Target, a Streptomyces 2,3-diphosphoglycerate-dependent phosphoglycerate mutase: MTSPRLVPPSSLSAVRAIRHGRSTANLAFAEAERTGATDLPVSGVDRDVPLSRSGIDQARALGRWWSHLPPGHQPDLVVCSPYERAMRTWQEMARTAADVVDVETVVDERLRDREMGVYELYTPAALRARSPEEADRRERVGEWHYRPPGGEAMTDVAVRVGQFLTDLDRAAQGRSVLIVAHDAIVIALRHVLGGIGAVAPGRLPPVPNASVSTWENRGGRLALTSWGDTRHLTRPTTPTKETPHR

Starting design, a 92-residue minibinder: SFARPFNIKFNGSPGRRSKFSVIFEYRGRNMRATLDPRGDYVIFKVDDQEYRLPRNSRVEKLELERIDGRDYVVLTFRDRRNREQTQRLRLR

This is the structural model for those sequences.
């Protein structure tokens, strides 16, 4: 039997959180993992990493998802990470849904990705090749508490997400909010909204690119109603409404 | 260390239909930079400073920049003749 949880109250009607579409770094990391490469696969700075072509397609699918939300369920405030991949995800969504999207947008730095400090844009293989002792320390400590030099643990992310949520609740009472950010932010939201007594994750749960995780207000508290949903990313094939080709 | 830099590039012109804001920390204060549609203009505002640009201007970038030892929120946009323009509002 799990311990009781002390879930914080909320005045928001709903929160939906999107992990940005697939980035060029996501593709490069996947290729490096497939080949076992130890070189750093991405140059430049993380905040400037763009969406890949497939990431743009995912953002457009998210725009169509927004257009098909039931009346009264569409977000009326968007809060976005300042990082290029998140901003571009939102902008492509908004452009795709331009006929229905007319919503205030706020960029808030507290929604930035987990900072990895001196290991920014390192793959696990690159880290192990350059510092086996640090790779071992990261595995031993686990992602929740591991703080790379100059960077953040997930606990640090959870603190700034909690502060963000406090301000959001005060500033946006009653509103339905869409957050466009990063897997670390979606995970931190789940933890903070789970309240005092929530079990800290042993491993970080997966958050697919362009997925939607949803919390809805139930009795004055935000409850998780959907996690990592990607059904909007599949194309319709033969729905009952489809007109056959002549 | 004075602020987290931001550099936001736009794929469409923010503040044309709905308000766009950036919330950032500067010297321990939460600050807000805003692009706000008002009739035929967009109001670019930080604190008590504002600048009006025509609503049909193409806003391209909003960034925090340090110039000659002073900090600014810098708006980059294109005018009607497609000429690049910048407007700087100083942080205090």
């Amino acid at each position: 039997m799990t311990s009781p949880r002390l879930v914080p109250p909320s005045s928001l009607s709903a929160v939906r959180a999107i992990r940005h579409g697939r980035s060029t770094a996501n593709l490069a990391f996947a290729e490096a993992e497939r080949t076992g490469a130890t070189d750093l696969p991405v140059s430049g700075v993380d905040r400037d990493v763009p969406l890949s072509r497939s990431g743009i397609d995912q953002a457009r699918a998210l725009g169509r998802w927004w257009s098909h939300l039931p009346p009264g369920h569409q977000p009326d405030l968007v809060v976005c990470s300042p990082y290029e991949r998140a901003m571009r995800t939102w902008q492509e969504m908004a452009r795709t849904a331009a006929d229905v999207v007319d919503v205030e947008t706020v960029v808030d730095e507290r929604l930035r990705d987990r900072e990895m400090g001196v290991y920014e844009l390192y793959t696990p293989a690159a880290l192990r090749a350059r510092s086996p002792e640090e790779a071992d320390r990261r595995e031993r400590v686990g992602e929740w508490h591991y703080r790379p030099p100059g960077g953040e643990a997930m606990t640090d992310v959870a603190v700034r997400v909690g502060q963000f949520l406090t301000d959001l609740d005060r500033a946006a009472q009653g509103r339905s909010v869409l957050i466009v950010a990063h897997d670390a932010i979606v995970i931190a939201l789940r933890h903070v909204l789970g309240g005092i007594g929530a079990v800290a994750p042993g491993r970080l749960p997966p958050v697919p690119n362009a997925s939607v995780s949803t919390w809805e207000n139930r009795g004055g508290r935000l409850a998780l109603t959907s996690w990592g949903d990607t059904r909007h990313l599949t194309r319709p094939t033969t729905p009952t409404k489809e007109t056959p080709h002549r | 260390s004075f602020a987290r830099p931001f550099n936001i590039k736009f794929n469409g012109s923010p503040g044309r239909r709905s308000k766009f804001s950036v919330i950032f920390e500067y010297r321990g204060r939460n600050m807000r930079a805003t692009l706000d549609p008002r009739g035929d203009y967009v109001i670019f505002k930080v604190d008590d400073q504002e600048y009006r640009l025509p609503r049909n201007s193409r806003v391209e970038k909003l960034e925090l920049e340090r110039i000659d030892g002073r900090d600014y929120v810098v708006l980059t946009f294109r005018d009607r003749r497609n000429r690049e323009q910048t407007q700087r509002l100083r942080l205090r």

The site centered on the target's strand from Thr105 to Asp108 and a neighboring helix bearing Met87, Trp90, Gln91 and Arg95, with Glu109, Arg112 and Glu115 at one end. The binder's second strand paired with the target strand through backbone hydrogen bonds. All structures and binding effects described here come from models, not experiments. Mutated residues always belong to the binder, and their contact partners to the target.

The first variant combined I8V and F20H. Ile8 and Phe20 both rested on the target's Met87 and Val107, with Phe20 also reaching Thr105. Predicted affinity was far lower than for the starting design. No reliable pose emerged, but a shorter side chain and a more polar ring probably covered this hydrophobic patch poorly.

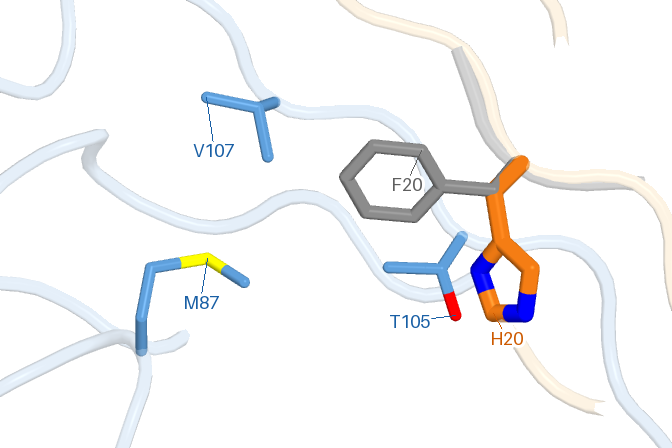
F20H near target Met87, Thr105 and Val107, with the variant laid onto the earlier pose (old side chain gray, new orange, target residues blue). In every panel, a dashed line is a polar contact in that particular model; the text goes by what most predictions agree on, which may be fewer bonds.

S18Y and V22W enlarged two residues: Ser18, which hydrogen-bonded to Asp102 and the Val103 backbone, and Val22, which lay against Val107. The variant ranked lower. Tyr18 lay along target residues 101 to 103 and Trp22 added a hydrogen bond to Glu109, but the binder's Phe20 left Met87. The extra bulk may have shifted the existing packing.

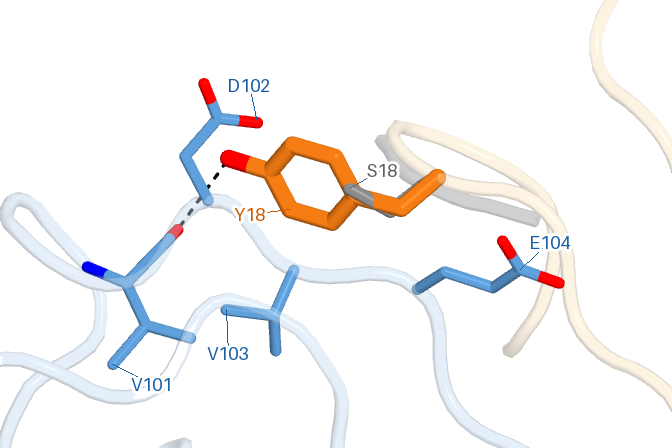
S18Y beside target Val101, Asp102, Val103 and Glu104.

Next came P5T, F6Y, K19E and V22A. The backbones of Pro5 and Lys19 bonded to Arg47 and Thr105 respectively, Phe6 grazed Arg47, and Val22 covered Val107. The calculation strongly disfavored the set and could not place it reliably. Glu19 may have been repelled by the target's Glu104, while alanine offered Val107 less surface.

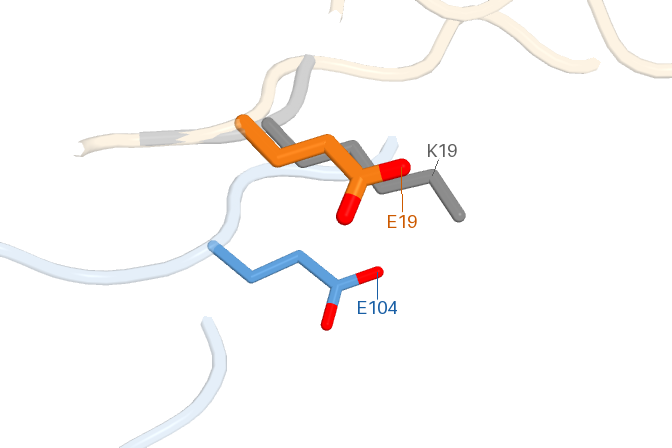
K19E near target Glu104, with the variant laid onto the earlier pose.

R17N, F20Y, S21Q and F24H altered Arg17, which bonded to the Ala98 and Val101 backbones, Phe20 on the hydrophobic patch, the strand-pairing Ser21, and Phe24 at the fringe of Glu109. Together they were predicted to impair binding severely. Without a dependable pose, the cause could not be assigned.

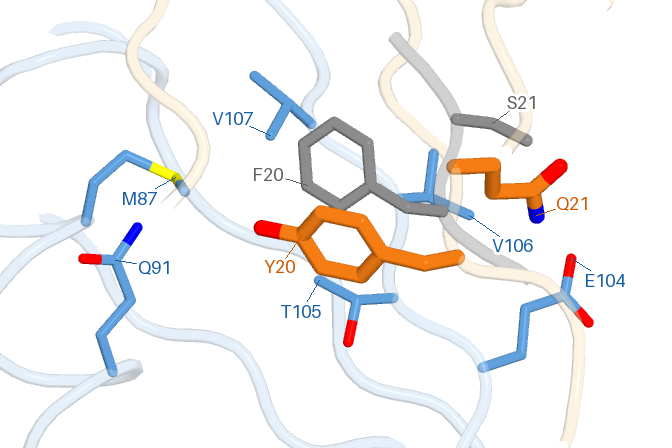
F20Y and S21Q near target Met87, Gln91 and Glu104 to Val107, with the variant laid onto the earlier pose.

F20Y and F24Y each added just a hydroxyl, one to the ring on Met87, Thr105 and Val107, the other to the ring skimming Glu109. The modelled interface deteriorated sharply. Tyr24 stayed peripheral, whereas Tyr20 hydrogen-bonded to Trp90 and lost Met87 and Val107. The new bond apparently did not repay the lost nonpolar contact.

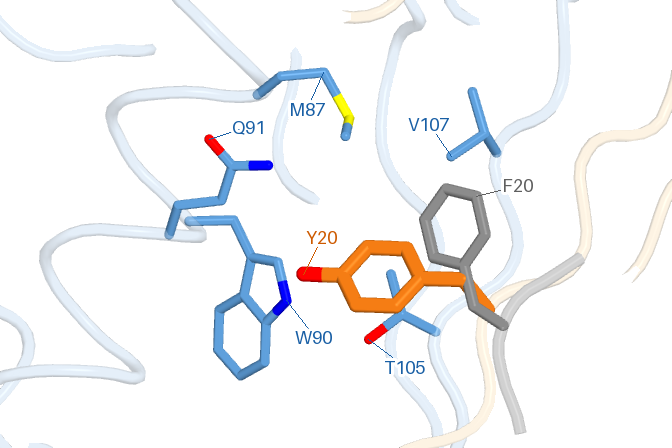
F20Y among target Met87, Trp90, Gln91, Thr105 and Val107.

S18L, S21G, F24L and E25K replaced the hydrogen-bonding Ser18, the strand-pairing Ser21, and Phe24 and Glu25, both near Glu109. This variant ranked far lower and had no trustworthy pose. Flexible glycine may have loosened the paired strand, outweighing any relief of repulsion between Glu25 and the target's Glu109.

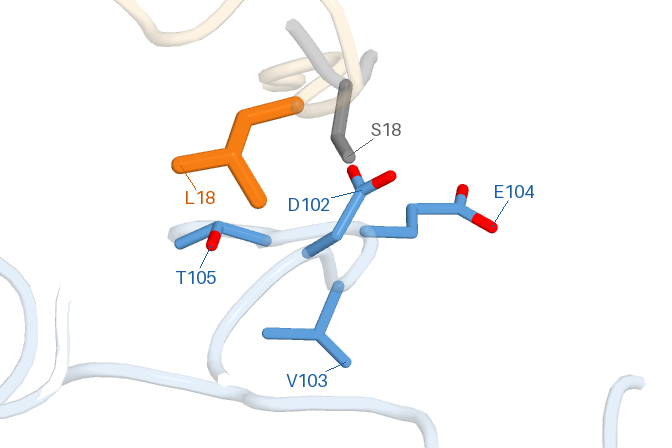
S18L near target Asp102 to Thr105, with the variant laid onto the earlier pose.

R17H and S21R changed the arginine bonded to the Ala98 and Val101 backbones and the serine paired with Thr105 and Val107. Predicted affinity was lower. Arg21 preserved the pairing, touched Val106 and formed a salt bridge with Glu104, but His17 merely brushed Asp102. The lost hydrogen bonds may have contributed, though neither mutation was tested alone.

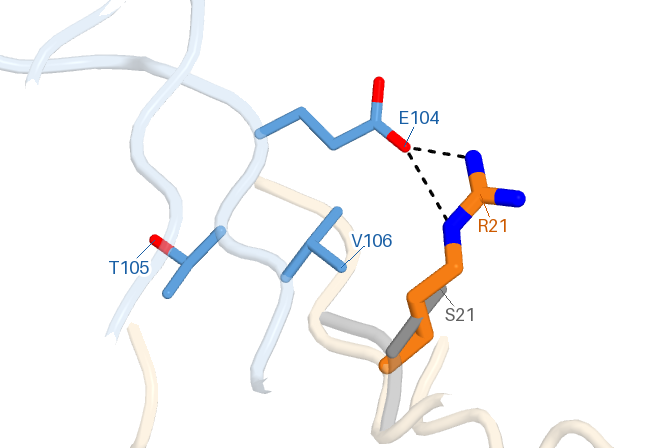
S21R beside target Glu104, Thr105 and Val106.

R4I, P5M, K19M and V22T followed. Arg4 formed salt bridges with Glu109 and Glu115, Pro5 and Lys19 made backbone bonds, and Val22 touched Val107. The combination was heavily disfavored by the calculation, which found no convincing pose. Removing positive charge near the target's glutamates was one plausible cause.

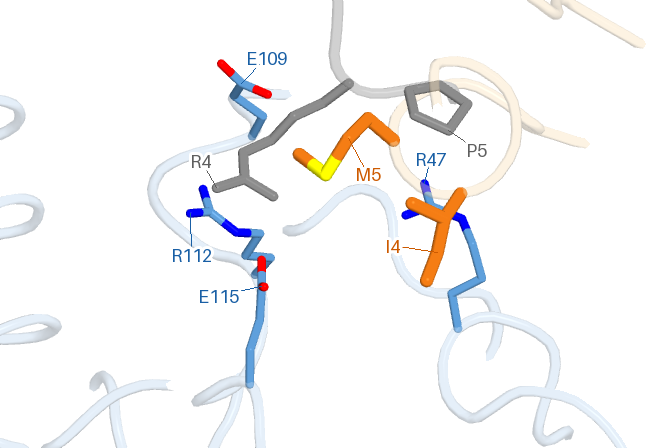
R4I and P5M near target Arg47, Glu109, Arg112 and Glu115, with the variant laid onto the earlier pose.

R4Y and K19H put rings in place of the salt-bridging Arg4 and of Lys19, whose backbone paired with Thr105. Predicted affinity fell steeply, and the pose was uncertain. Neither ring carries a dependable positive charge, so both probably suited the acidic surroundings less well.

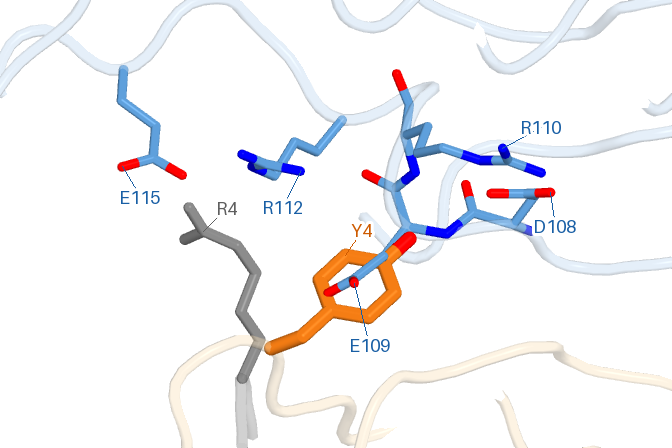
R4Y near target Asp108, Glu109, Arg110, Arg112 and Glu115, with the variant laid onto the earlier pose.

Another variant carried R4G, F10Y, N11D and S18L. Arg4 bridged the glutamates, Phe10 skimmed Met87 and Gln91, Asn11 bonded to Gln91, Glu92 and Arg95, and Ser18 bonded to Asp102 and Val103. It ranked far lower. Tyr10 settled on Gln91 and Leu18 on Trp90, but Gly4 made no lasting contact and Asp11 scarcely reached the helix. Nonpolar gains seemingly could not replace so much polar anchoring.

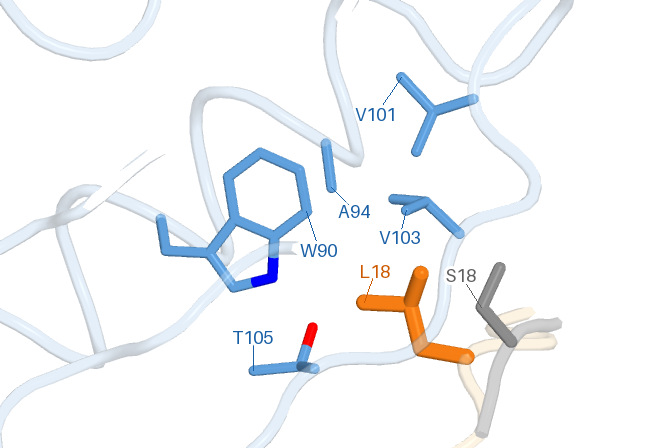
S18L near target Trp90, Ala94, Val101, Val103 and Thr105, with the old binder laid onto the new pose.

P14F, R17K, E25R and N30Y came next. Pro14 had no steady partner, Arg17 bonded to the target backbone, Glu25 sat near the like-charged Glu109, and Asn30 grazed Asp167. The modelled interface improved, and this became the best design so far, with all four mutations carried forward. Phe14 lay against Trp90, Gln91 and Ala94, and the binder's Ile8 gained Pro82. Lys17 and Tyr30 made only glancing contacts, and Arg25 no stable ones. New helix packing and relieved repulsion were both likely contributors, evidently enough to offset losing Arg17's bonds.

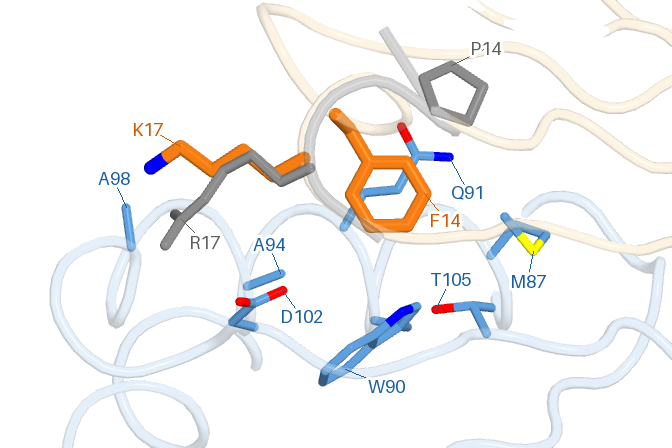
R17K and P14F near target Met87, Trp90, Gln91, Ala94, Ala98, Asp102 and Thr105.

On this new background, R4Q and V22L changed the arginine bridging Glu109 and Glu115 and the valine on Val107. The pair was predicted to impair binding. Gln4 offered only a hydrogen bond to Glu115. Leu22 kept Val107, but the binder's Phe20 lost Met87, as it had alongside Trp22. Both lost charge and crowding may have mattered.

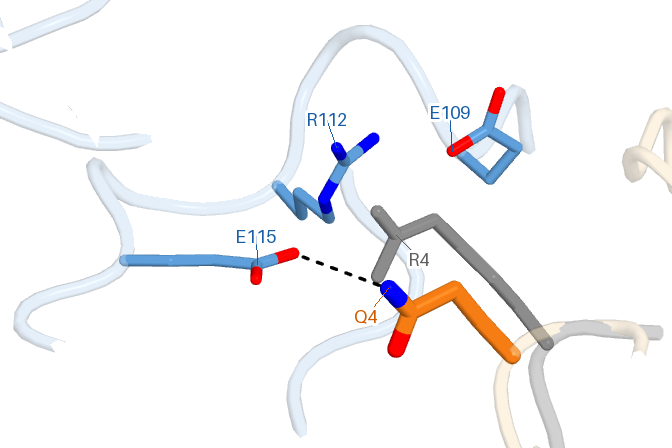
R4Q beside target Glu109, Arg112 and Glu115.

F20Q and S21F moved the aromatic ring one position along, from the residue covering Met87, Thr105 and Val107 to the strand-pairing serine. The variant ranked far below the best design so far, with no credible pose. Neighboring strand side chains point opposite ways, so Phe21 probably could not cover the patch left to a polar glutamine.

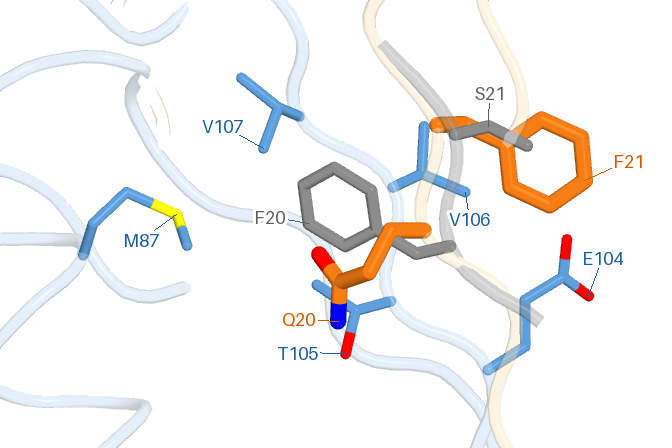
S21F and F20Q near target Met87 and Glu104 to Val107, with the variant laid onto the earlier pose.

I8V and F20M were nonpolar substitutions for Ile8, now on Pro82, Met87 and Val107, and for its fellow patch residue Phe20. Predicted affinity was lower. Val8 retained only Val107 and Met20 only Thr105, while the binder's Phe14 slipped off Trp90 and Gln91. This suggested that the patch needed size and shape as well as hydrophobicity.

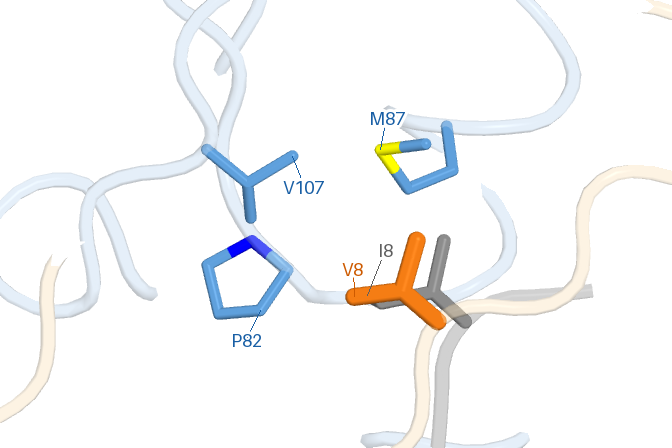
I8V beside target Pro82, Met87 and Val107.

S21D and Y30E placed acids at Ser21, paired with Thr105 and Val107, and at Tyr30, which brushed Glu109 and Arg110. The calculation strongly disfavored them and gave no secure pose. Repulsion from the target's Glu104 and Glu109 was plausible, and aspartate is also a poor strand former.

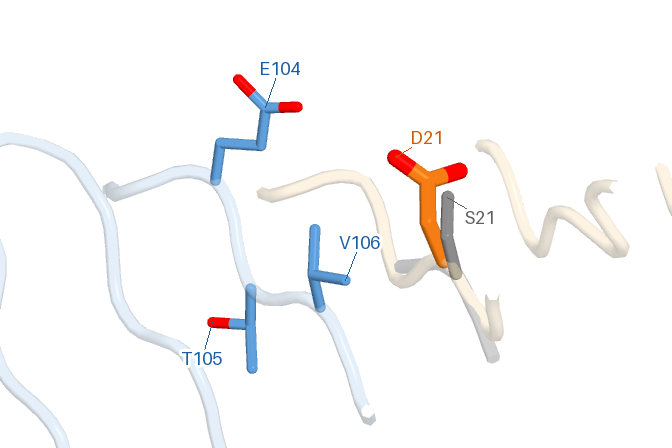
S21D near target Glu104, Thr105 and Val106.

N11D and K17R altered Asn11, which by now held only a backbone bond to Gln91, and Lys17, at the edge of Ala98 and Asp102. The ranking was essentially unchanged, and neither was kept. Asp11 retained the bond and added a salt bridge with Arg95, while Arg17 did not recover its original bonds. The contacts did not explain why the bridge brought no gain.

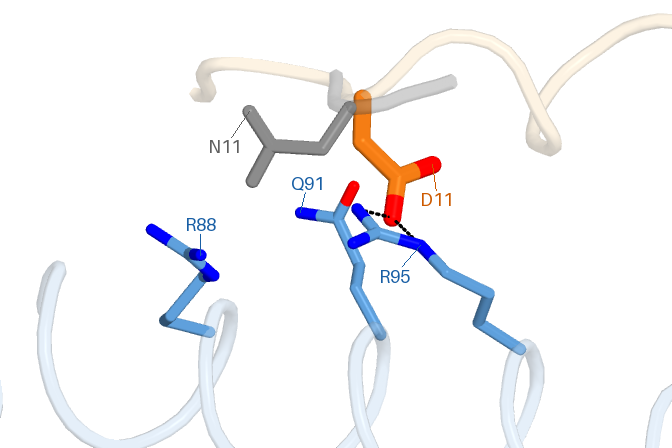
N11D beside target Arg88, Gln91 and Arg95.

I8A, N11R, K17L and F24Q changed Ile8 on the hydrophobic patch, Asn11 at Gln91, and the peripheral Lys17 and Phe24. The modelled interface deteriorated greatly. Gln24 rested on Glu109, but Ala8 and Leu17 had no stable contacts, Arg11 hardly touched Gln91, and the binder's Arg4 lost its bridge to Glu109. Truncating Ile8 probably removed an anchor, and the target's Arg88 and Arg95 may have repelled Arg11.

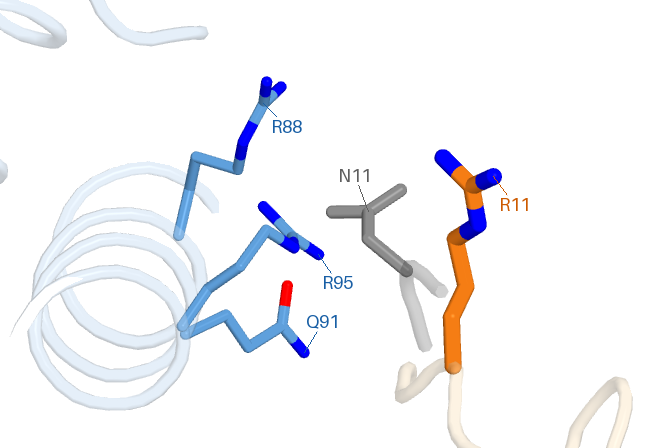
N11R near target Arg88, Gln91 and Arg95.

F14V and Y41R replaced Phe14, which lay on Trp90, Gln91 and Ala94, and Tyr41, which had no steady partner. The variant ranked higher, and both mutations were kept. Val14 held Trp90 and Gln91 and traded Ala94 for Thr105. The binder's Asn11 regained a hydrogen bond to Arg95, although its Ser18 lost those to Asp102 and Val103. Compact valine may have fitted better between helix and strand, but an indirect effect of Arg41, which stayed out of contact, could not be excluded.

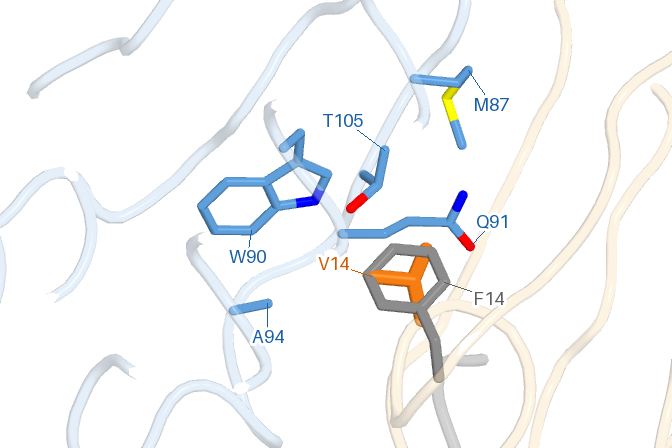
F14V among target Met87, Trp90, Gln91, Ala94 and Thr105.

This last variant was the best overall. It carried P14V, R17K, E25R, N30Y and Y41R, ranked above the start, and had a confidently modelled interface.

Final design: SFARPFNIKFNGSVGRKSKFSVIFRYRGRYMRATLDPRGDRVIFKVDDQEYRLPRNSRVEKLELERIDGRDYVVLTFRDRRNREQTQRLRLR

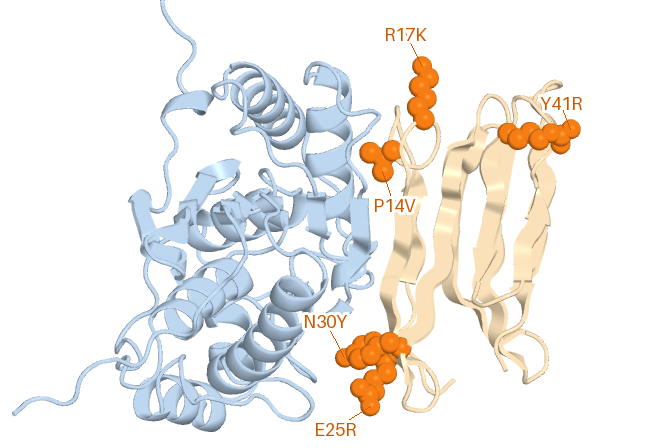
The final complex, with the target pale blue, the binder pale orange and side chains differing from the start as orange spheres.

For this target, the predictions favor a binder strand whose backbone, at positions 19, 21 and 23, pairs with the target's Thr105 and Val107. Beside it, they favor the binder's Ile8, Phe20 and Val22 over the patch formed by Pro82, Met87 and Val107, and a nonpolar residue such as valine at position 14 against Trp90 and Gln91. At the edges, they favor Arg4 reaching the target's Glu109 and Glu115, and a small polar residue at position 11 near Arg95.

Variants that shrank position 8, replaced Phe20, resized position 22 or removed the charge at position 4 all ranked lower, as did those adding acids near the target's Glu104 and Glu109. Because mutations always came in groups, these preferences remain inferences. Across the variants, an added hydrogen bond or salt bridge did not make up, in the models, for disturbing the hydrophobic patch.